Side-chain substitutions in a minibinder against a GRAM domain-containing protein from Leucobacter

The target, a Leucobacter GRAM domain-containing protein or possibly one domain of it, has this sequence: MPHANAAFPLIRKRANATLRADKLGDFSRTRDGMIWVGGWIELGTDRLMFSANRVNRVVNKPVLGESYATMMDFGVSLDGDFEIRVHPTFVTRTIELVLSDGTQIGFRCWGSRRLAKEIAARQQRLTE

The starting minibinder, 63 residues long, has this one: MKKFTEKDVREGYDWYKSSDPEQREQLLEKILKNKDTPEGKALFEALEKNNGEFLEAIKRFAA

This is the structural model for those sequences.
Amino acid sequence: MPHANAAFPLIRKRANATLRADKLGDFSRTRDGMIWVGGWIELGTDRLMFSANRVNRVVNKPVLGESYATMMDFGVSLDGDFEIRVHPTFVTRTIELVLSDGTQIGFRCWGSRRLAKEIAARQQRLTE
Amino acid sequence: MKKFTEKDVREGYDWYKSSDPEQREQLLEKILKNKDTPEGKALFEALEKNNGEFLEAIKRFAA
């Protein structure tokens, strides 16, 4: 759980996450071909964390292979040099973080536009 | 392997219901592809005990 305080309280949201737009050869039901993992976002003072729920930890193990451990629990330092994008989808919006090394992280959650603004605000506080 | 609790199943179903259609279908497909693994069998057992709606969604998808 990331650090938080009264000025920058912990924001916890139900979300689906993906770390890369790799195609799912055997999963024909998604238009973008990405593997999505269900869990929680936790936004603190200096980190954004994602952790998968129990069902997703079980069902994604054979699908993700060597990427499994990373996709189940990962974090992004808010003092990092990343770009934030918000993309409309059929039903919700995707928050995309583009890291300096080209890595793309996608989140889908309710209230994603508001969450993206808060991520940006906390990032700006740390990089000023 | 830890047993699934009612809370684990409920959290999984809540994420399923809150996900967009593509993400819901991807989850159901993963569950079905795991039905014969030890982990998948444990999940199905927990669904039968704790969340018939989730189990029925999986069955409907498999039909």

On the target, the site includes a helical stretch with Arg54, Val55, Val58 and Val59, strands bearing Arg14, Asn16 and Arg108, and loops with Trp36 and Trp110. The binder meets it with its N-terminal loop, three helices and the loop after helix 1. All structures here are computed, and every change in binding is a prediction rather than a measurement. Each mutant is built on the best design so far, the baseline, and compared with it. Substitutions are always in the binder.

Mutant 1. With Gly12→Phe and Ser19→His, predicted affinity is much lower. Gly12, in helix 1, only grazes the target's Asn53 and Val55, and Phe packs against Val55. In the following loop, His still touches the target's Asn16 but loses the hydrogen bond Ser19 made to it. Crowding by the ring or the missing bond could be responsible. Both substitutions are dropped.

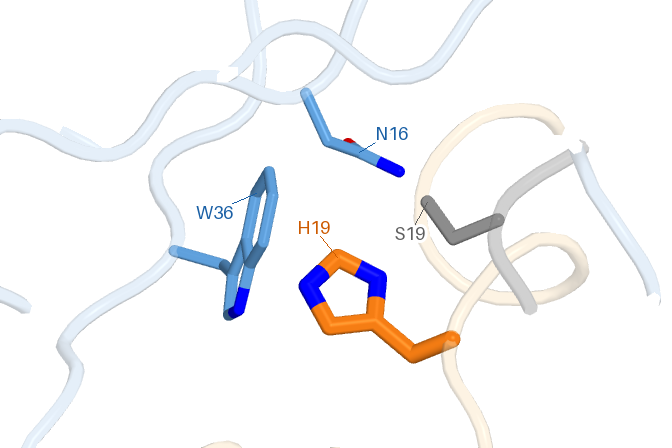
Ser19→His beside target Asn16 and Trp36, with the old side chain gray, the new one orange and target residues blue. Each close-up shows one of several predicted models, with close polar atoms joined by dashes; a bond that most other predictions lack is treated as absent in the text.

Mutant 2. Glu25→His with Leu43→Glu underperforms in silico. Position 25, in helix 2, has no stable target contact either way. Leu43, in helix 3, rests on the target's Val55, whereas Glu only brushes its Lys61. Contacts shift elsewhere too, and binder Glu39 leaves target Val58. Trading a hydrophobic contact for a charge is the likelier cost, and the baseline stays.

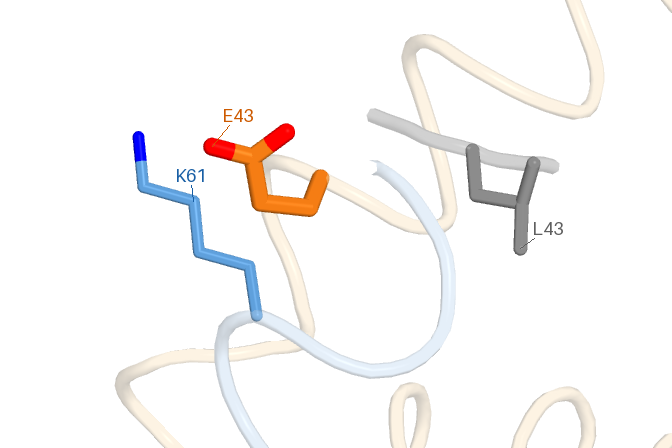
Leu43→Glu near target Lys61, with the old binder laid onto the new pose.

Mutant 3. Combining Asp20→Tyr with Leu43→Val gives a design predicted to bind more weakly. Loop residue Asp20 forms a salt bridge with the target's Arg108; Tyr instead packs on that arginine and Thr92. The shorter Val43 touches target Val58 in place of Val55, and binder Glu39 again loses Val58. Either substitution could be the cause, and neither is kept.

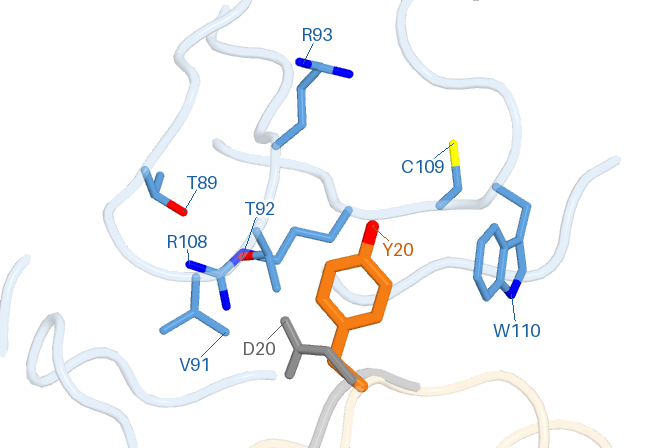
Asp20→Tyr among target residues including Val91, Thr92 and Arg108.

Mutant 4. Glu25→Asp together with Asn34→Lys underperforms by a wide margin in silico. Position 25 remains out of contact. Asn34, in helix 2, hydrogen-bonds to the backbone of target Val59 and packs on Pro62, while Lys holds nothing steadily. The pose shifts, breaking binder Gln23's hydrogen bond to target Asn16 and binder Leu43's packing on Val55. The short amide may help fix the binder's position. We keep the baseline.

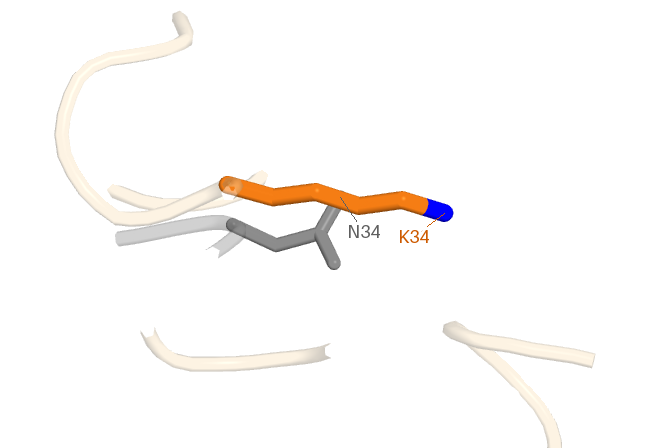
Asn34→Lys, with the old binder laid onto the new pose and no target residue near enough to draw.

Mutant 5. Met1→Glu and Glu22→Tyr leave predicted affinity about the same. The first residue goes from no stable contact to grazing target Arg54. In helix 2, Glu22 has a salt bridge to target Arg31 but also lies near the like-charged Asp32. Tyr packs on both and hydrogen-bonds to Asp32, so losing an attraction may be offset by relieving a repulsion. Neither is carried forward.

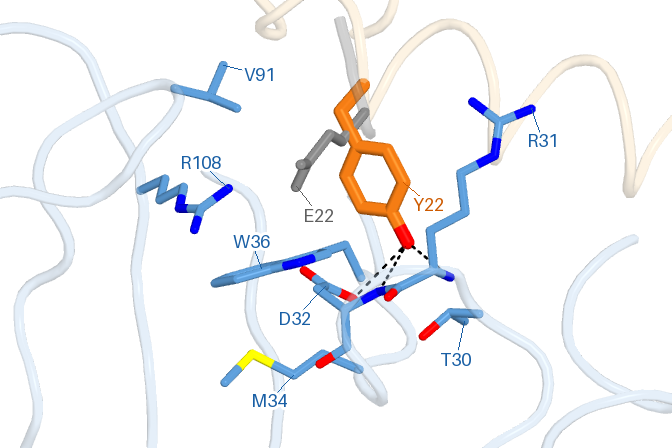
Glu22→Tyr with nearby target residues, including Arg31 and Asp32.

Mutant 6. Met1→Phe with Ser18→Glu outperforms the baseline in silico. Phe1 makes only glancing contact with target Arg54. Ser18, in helix 1, hydrogen-bonds through its backbone to target Trp110; Glu keeps that bond and adds packing and a salt bridge with target Arg14. A longer, acidic side chain reaching the arginine is the plausible explanation, though it is not tested alone. Both substitutions enter the baseline.

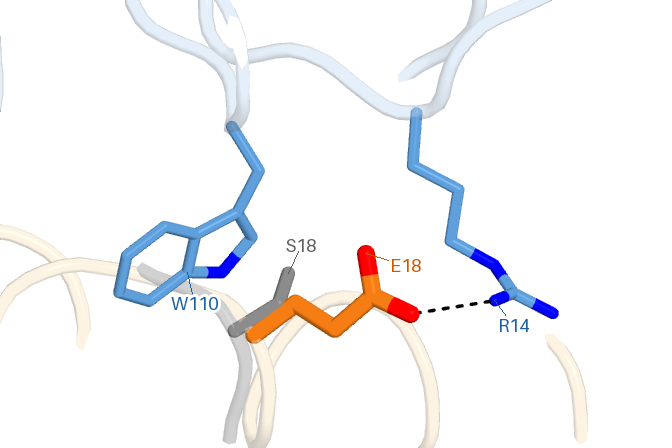
Ser18→Glu beside target Arg14 and Trp110.

Mutant 7. For Phe1→Trp plus Gln26→Leu, predicted affinity is lower. Trp, like Phe, only skims target Arg54. Gln26, in helix 2, hydrogen-bonds to the backbone of target Met34 and Trp36 and packs on Thr30 and Ile35. Leu retains just the Thr30 contact. Its hydrocarbon side chain cannot satisfy backbone polar groups, which probably explains the loss. Both are discarded.

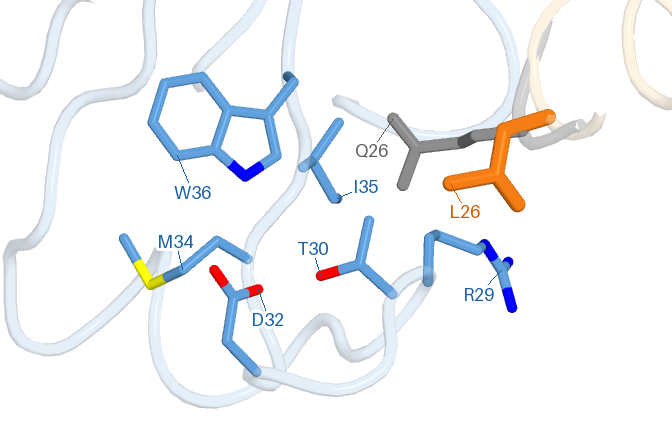
Gln26→Leu near target Thr30, Met34, Ile35 and Trp36.

Mutant 8. With Trp15→Asn alone, the binder is predicted to bind more tightly. Trp15, in helix 1, lies against target Gly38 and Gly39 and hydrogen-bonds to the Ala15 backbone. Asn packs on target Arg14 and Gly38 and hydrogen-bonds to Asn16 and Asn56. A small amide, able to donate and accept hydrogen bonds, seems to suit this polar spot better than a bulky indole. This becomes the baseline.

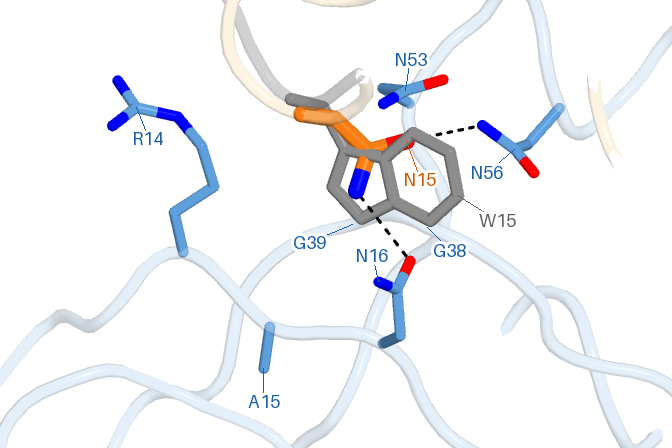
Trp15→Asn among target residues including Arg14, Asn16, Gly38 and Asn56.

Mutant 9. Asp14→Tyr makes no clear difference in silico. In the baseline, Asp14 of helix 1 packs on target Arg14 and forms a salt bridge with it; Tyr keeps only the packing. The bridge may be dispensable because binder Glu18 already pairs with that arginine. Asp stays.

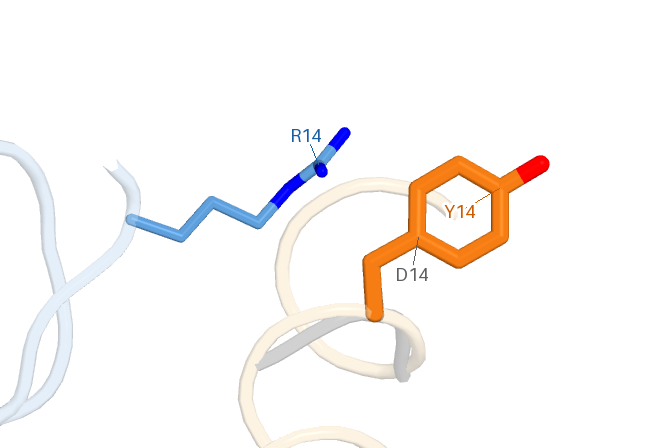
Asp14→Tyr beside target Arg14.

Mutant 10. Predicted affinity holds steady with Asp20→Ala and Ile31→Val. Ala gives up the salt bridge to target Arg108 and the packing on Val91, while Val31, in helix 2, settles against target Val59, which Ile only grazed. Binder Asn15 also swaps its bond to target Asn56 for one to the Ala15 backbone. These effects may cancel or simply be small. The baseline stands.

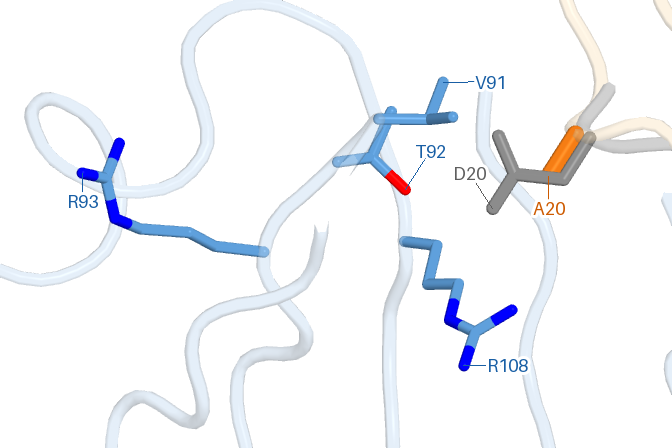
Asp20→Ala near target Val91, Thr92, Arg93 and Arg108.

Mutant 11. Glu39→Asp performs on a par with the baseline in silico. Either acid packs on target Val58 from helix 3. Binder Lys3 and Asp8 lose their polar links to target Arg54, and the contacts do not explain why this costs so little. The substitution is not adopted.

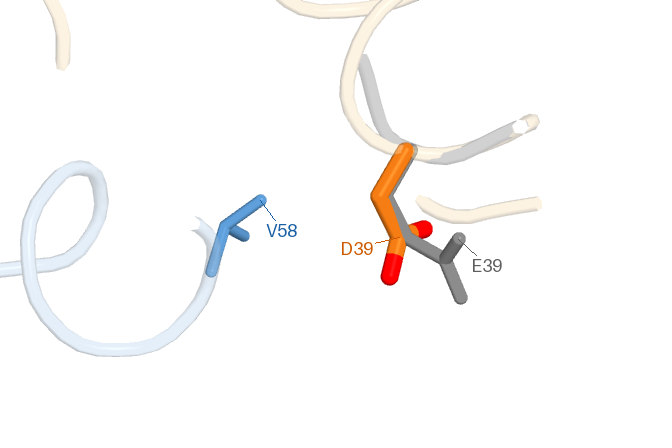
Glu39→Asp beside target Val58.

Mutant 12. With Phe1→Met and Asp14→Ser, the design is predicted to bind about as tightly. Met loses the faint contact with target Arg54, and Ser touches target Arg14 without a salt bridge. Since the original Met returns at no evident cost, Glu18 looks more like the source of the gain in mutant 6. The baseline is unchanged.

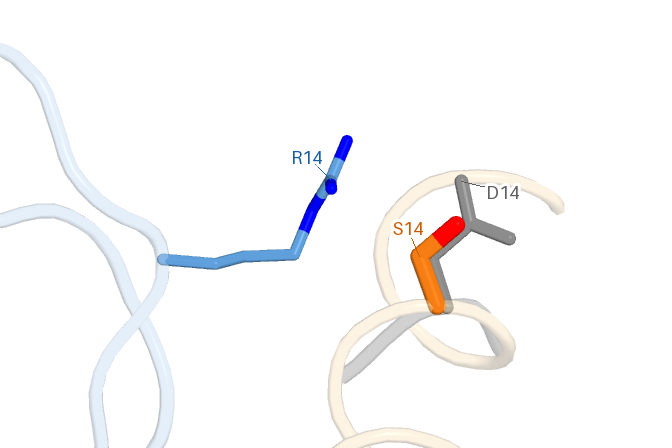
Asp14→Ser beside target Arg14.

Mutant 13. Glu11→Val and Asp14→Val together leave predicted affinity level. In helix 1, Val11 keeps Glu's packing on target Trp40 and adds Asn53, while Val14 rests on target Arg14 without the charge pairing. Neither position appears to need an acid, but the valines are not retained.

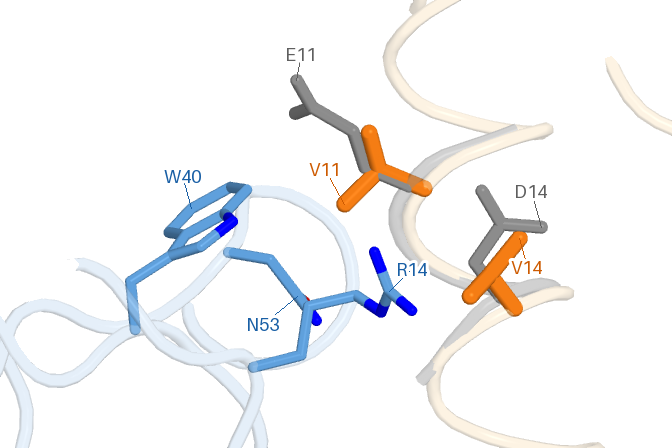
Glu11→Val and Asp14→Val with target Arg14, Trp40 and Asn53.

Mutant 14. Asp20→Pro with Ala42→Asn roughly matches the baseline in silico. Pro abandons target Arg108 and Val91 and just brushes Asn16; position 42, in helix 3, has no stable contact before or after. Among other shifts, binder Ile31 gains packing on target Val55 and binder Asp14 loses its salt bridge. The Asp20 bridge again looks expendable, so it is unlikely to explain mutant 3 alone. Neither substitution is kept.

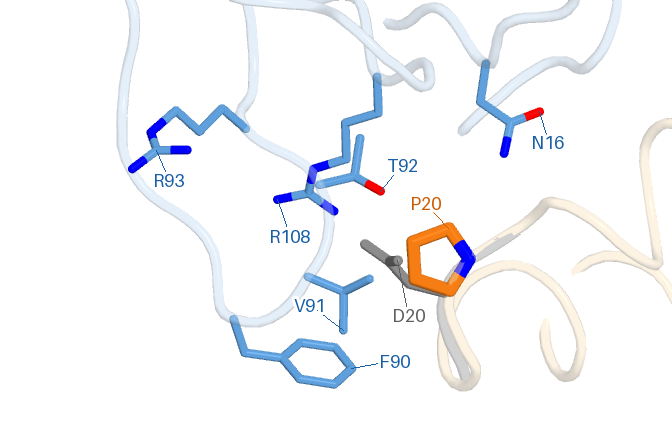
Asp20→Pro among target residues including Asn16, Val91 and Arg108.

Mutant 15. After Lys2→Tyr, predicted affinity is essentially unchanged. Lys2, in the N-terminal loop, makes a backbone hydrogen bond to target Arg54, while Tyr has no lasting contact. A bond so near the chain's end may contribute little. Lys remains.

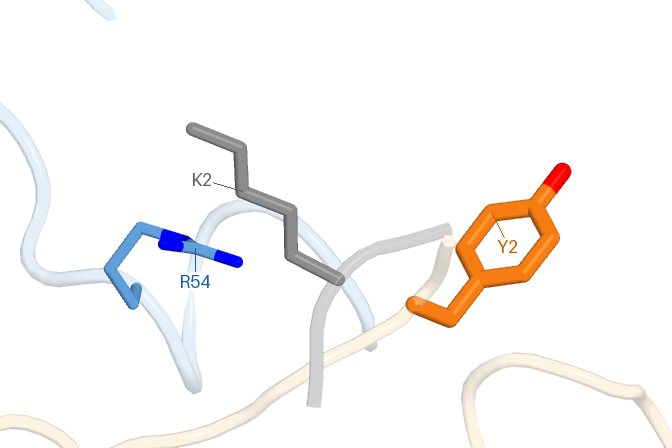
Lys2→Tyr near target Arg54.

Mutant 16. Lys3→Trp and Glu22→Met neither outperform nor underperform in silico. Trp loses the backbone hydrogen bond to target Arg54, and binder Asp8's salt bridge to that arginine goes too. Glu22, which in this baseline pairs with target Arg108, gives way to a Met that packs on Arg31. These charge pairs seem to add little, and the baseline holds.

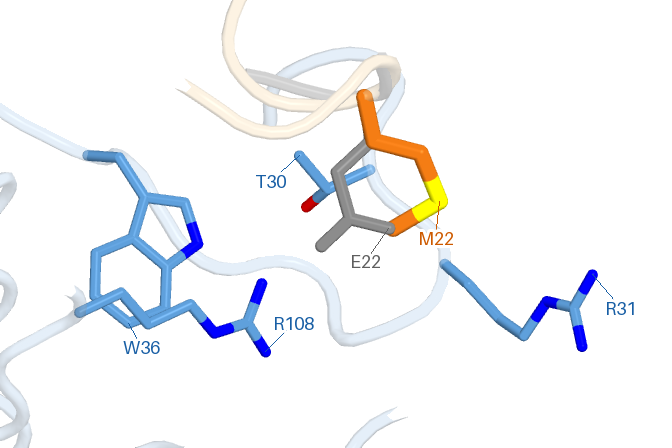
Glu22→Met near target Thr30, Arg31, Trp36 and Arg108.

The best design overall is mutant 8, which carries Met1→Phe, Ser18→Glu and Trp15→Asn. It outperforms the starting design in silico, with a confidently modelled interface: FKKFTEKDVREGYDNYKESDPEQREQLLEKILKNKDTPEGKALFEALEKNNGEFLEAIKRFAA

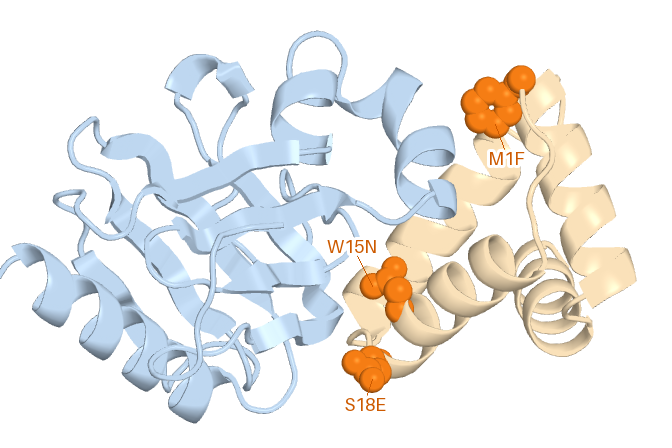
The final complex, with the target pale blue, the binder pale orange and the side chains that differ from the start as orange spheres.

So what does this target want? The predictions favor a small amide at binder position 15, bonding to target Asn16 and Asn56, and probably an acid at 18 that reaches target Arg14. They also favor keeping binder Ser19 against target Asn16, Gln26 and Asn34 against the target's backbone, and a hydrophobic Leu43 on target Val55, although each of these is changed only alongside another residue. Binder Phe4, Gln23 and Lys30 also carry the modelled interface but are never varied.

The predictions are largely indifferent to the substitutions tried at binder positions 2, 3, 11, 14, 22 and 39, and to Ala or Pro at 20, so many salt bridges appear optional. They argue against a bulky indole at 15 and, less certainly, against a large ring at 12, Glu or Val at 43, and replacing the hydrogen-bonding residues at 19, 26 and 34 with side chains that lose those bonds.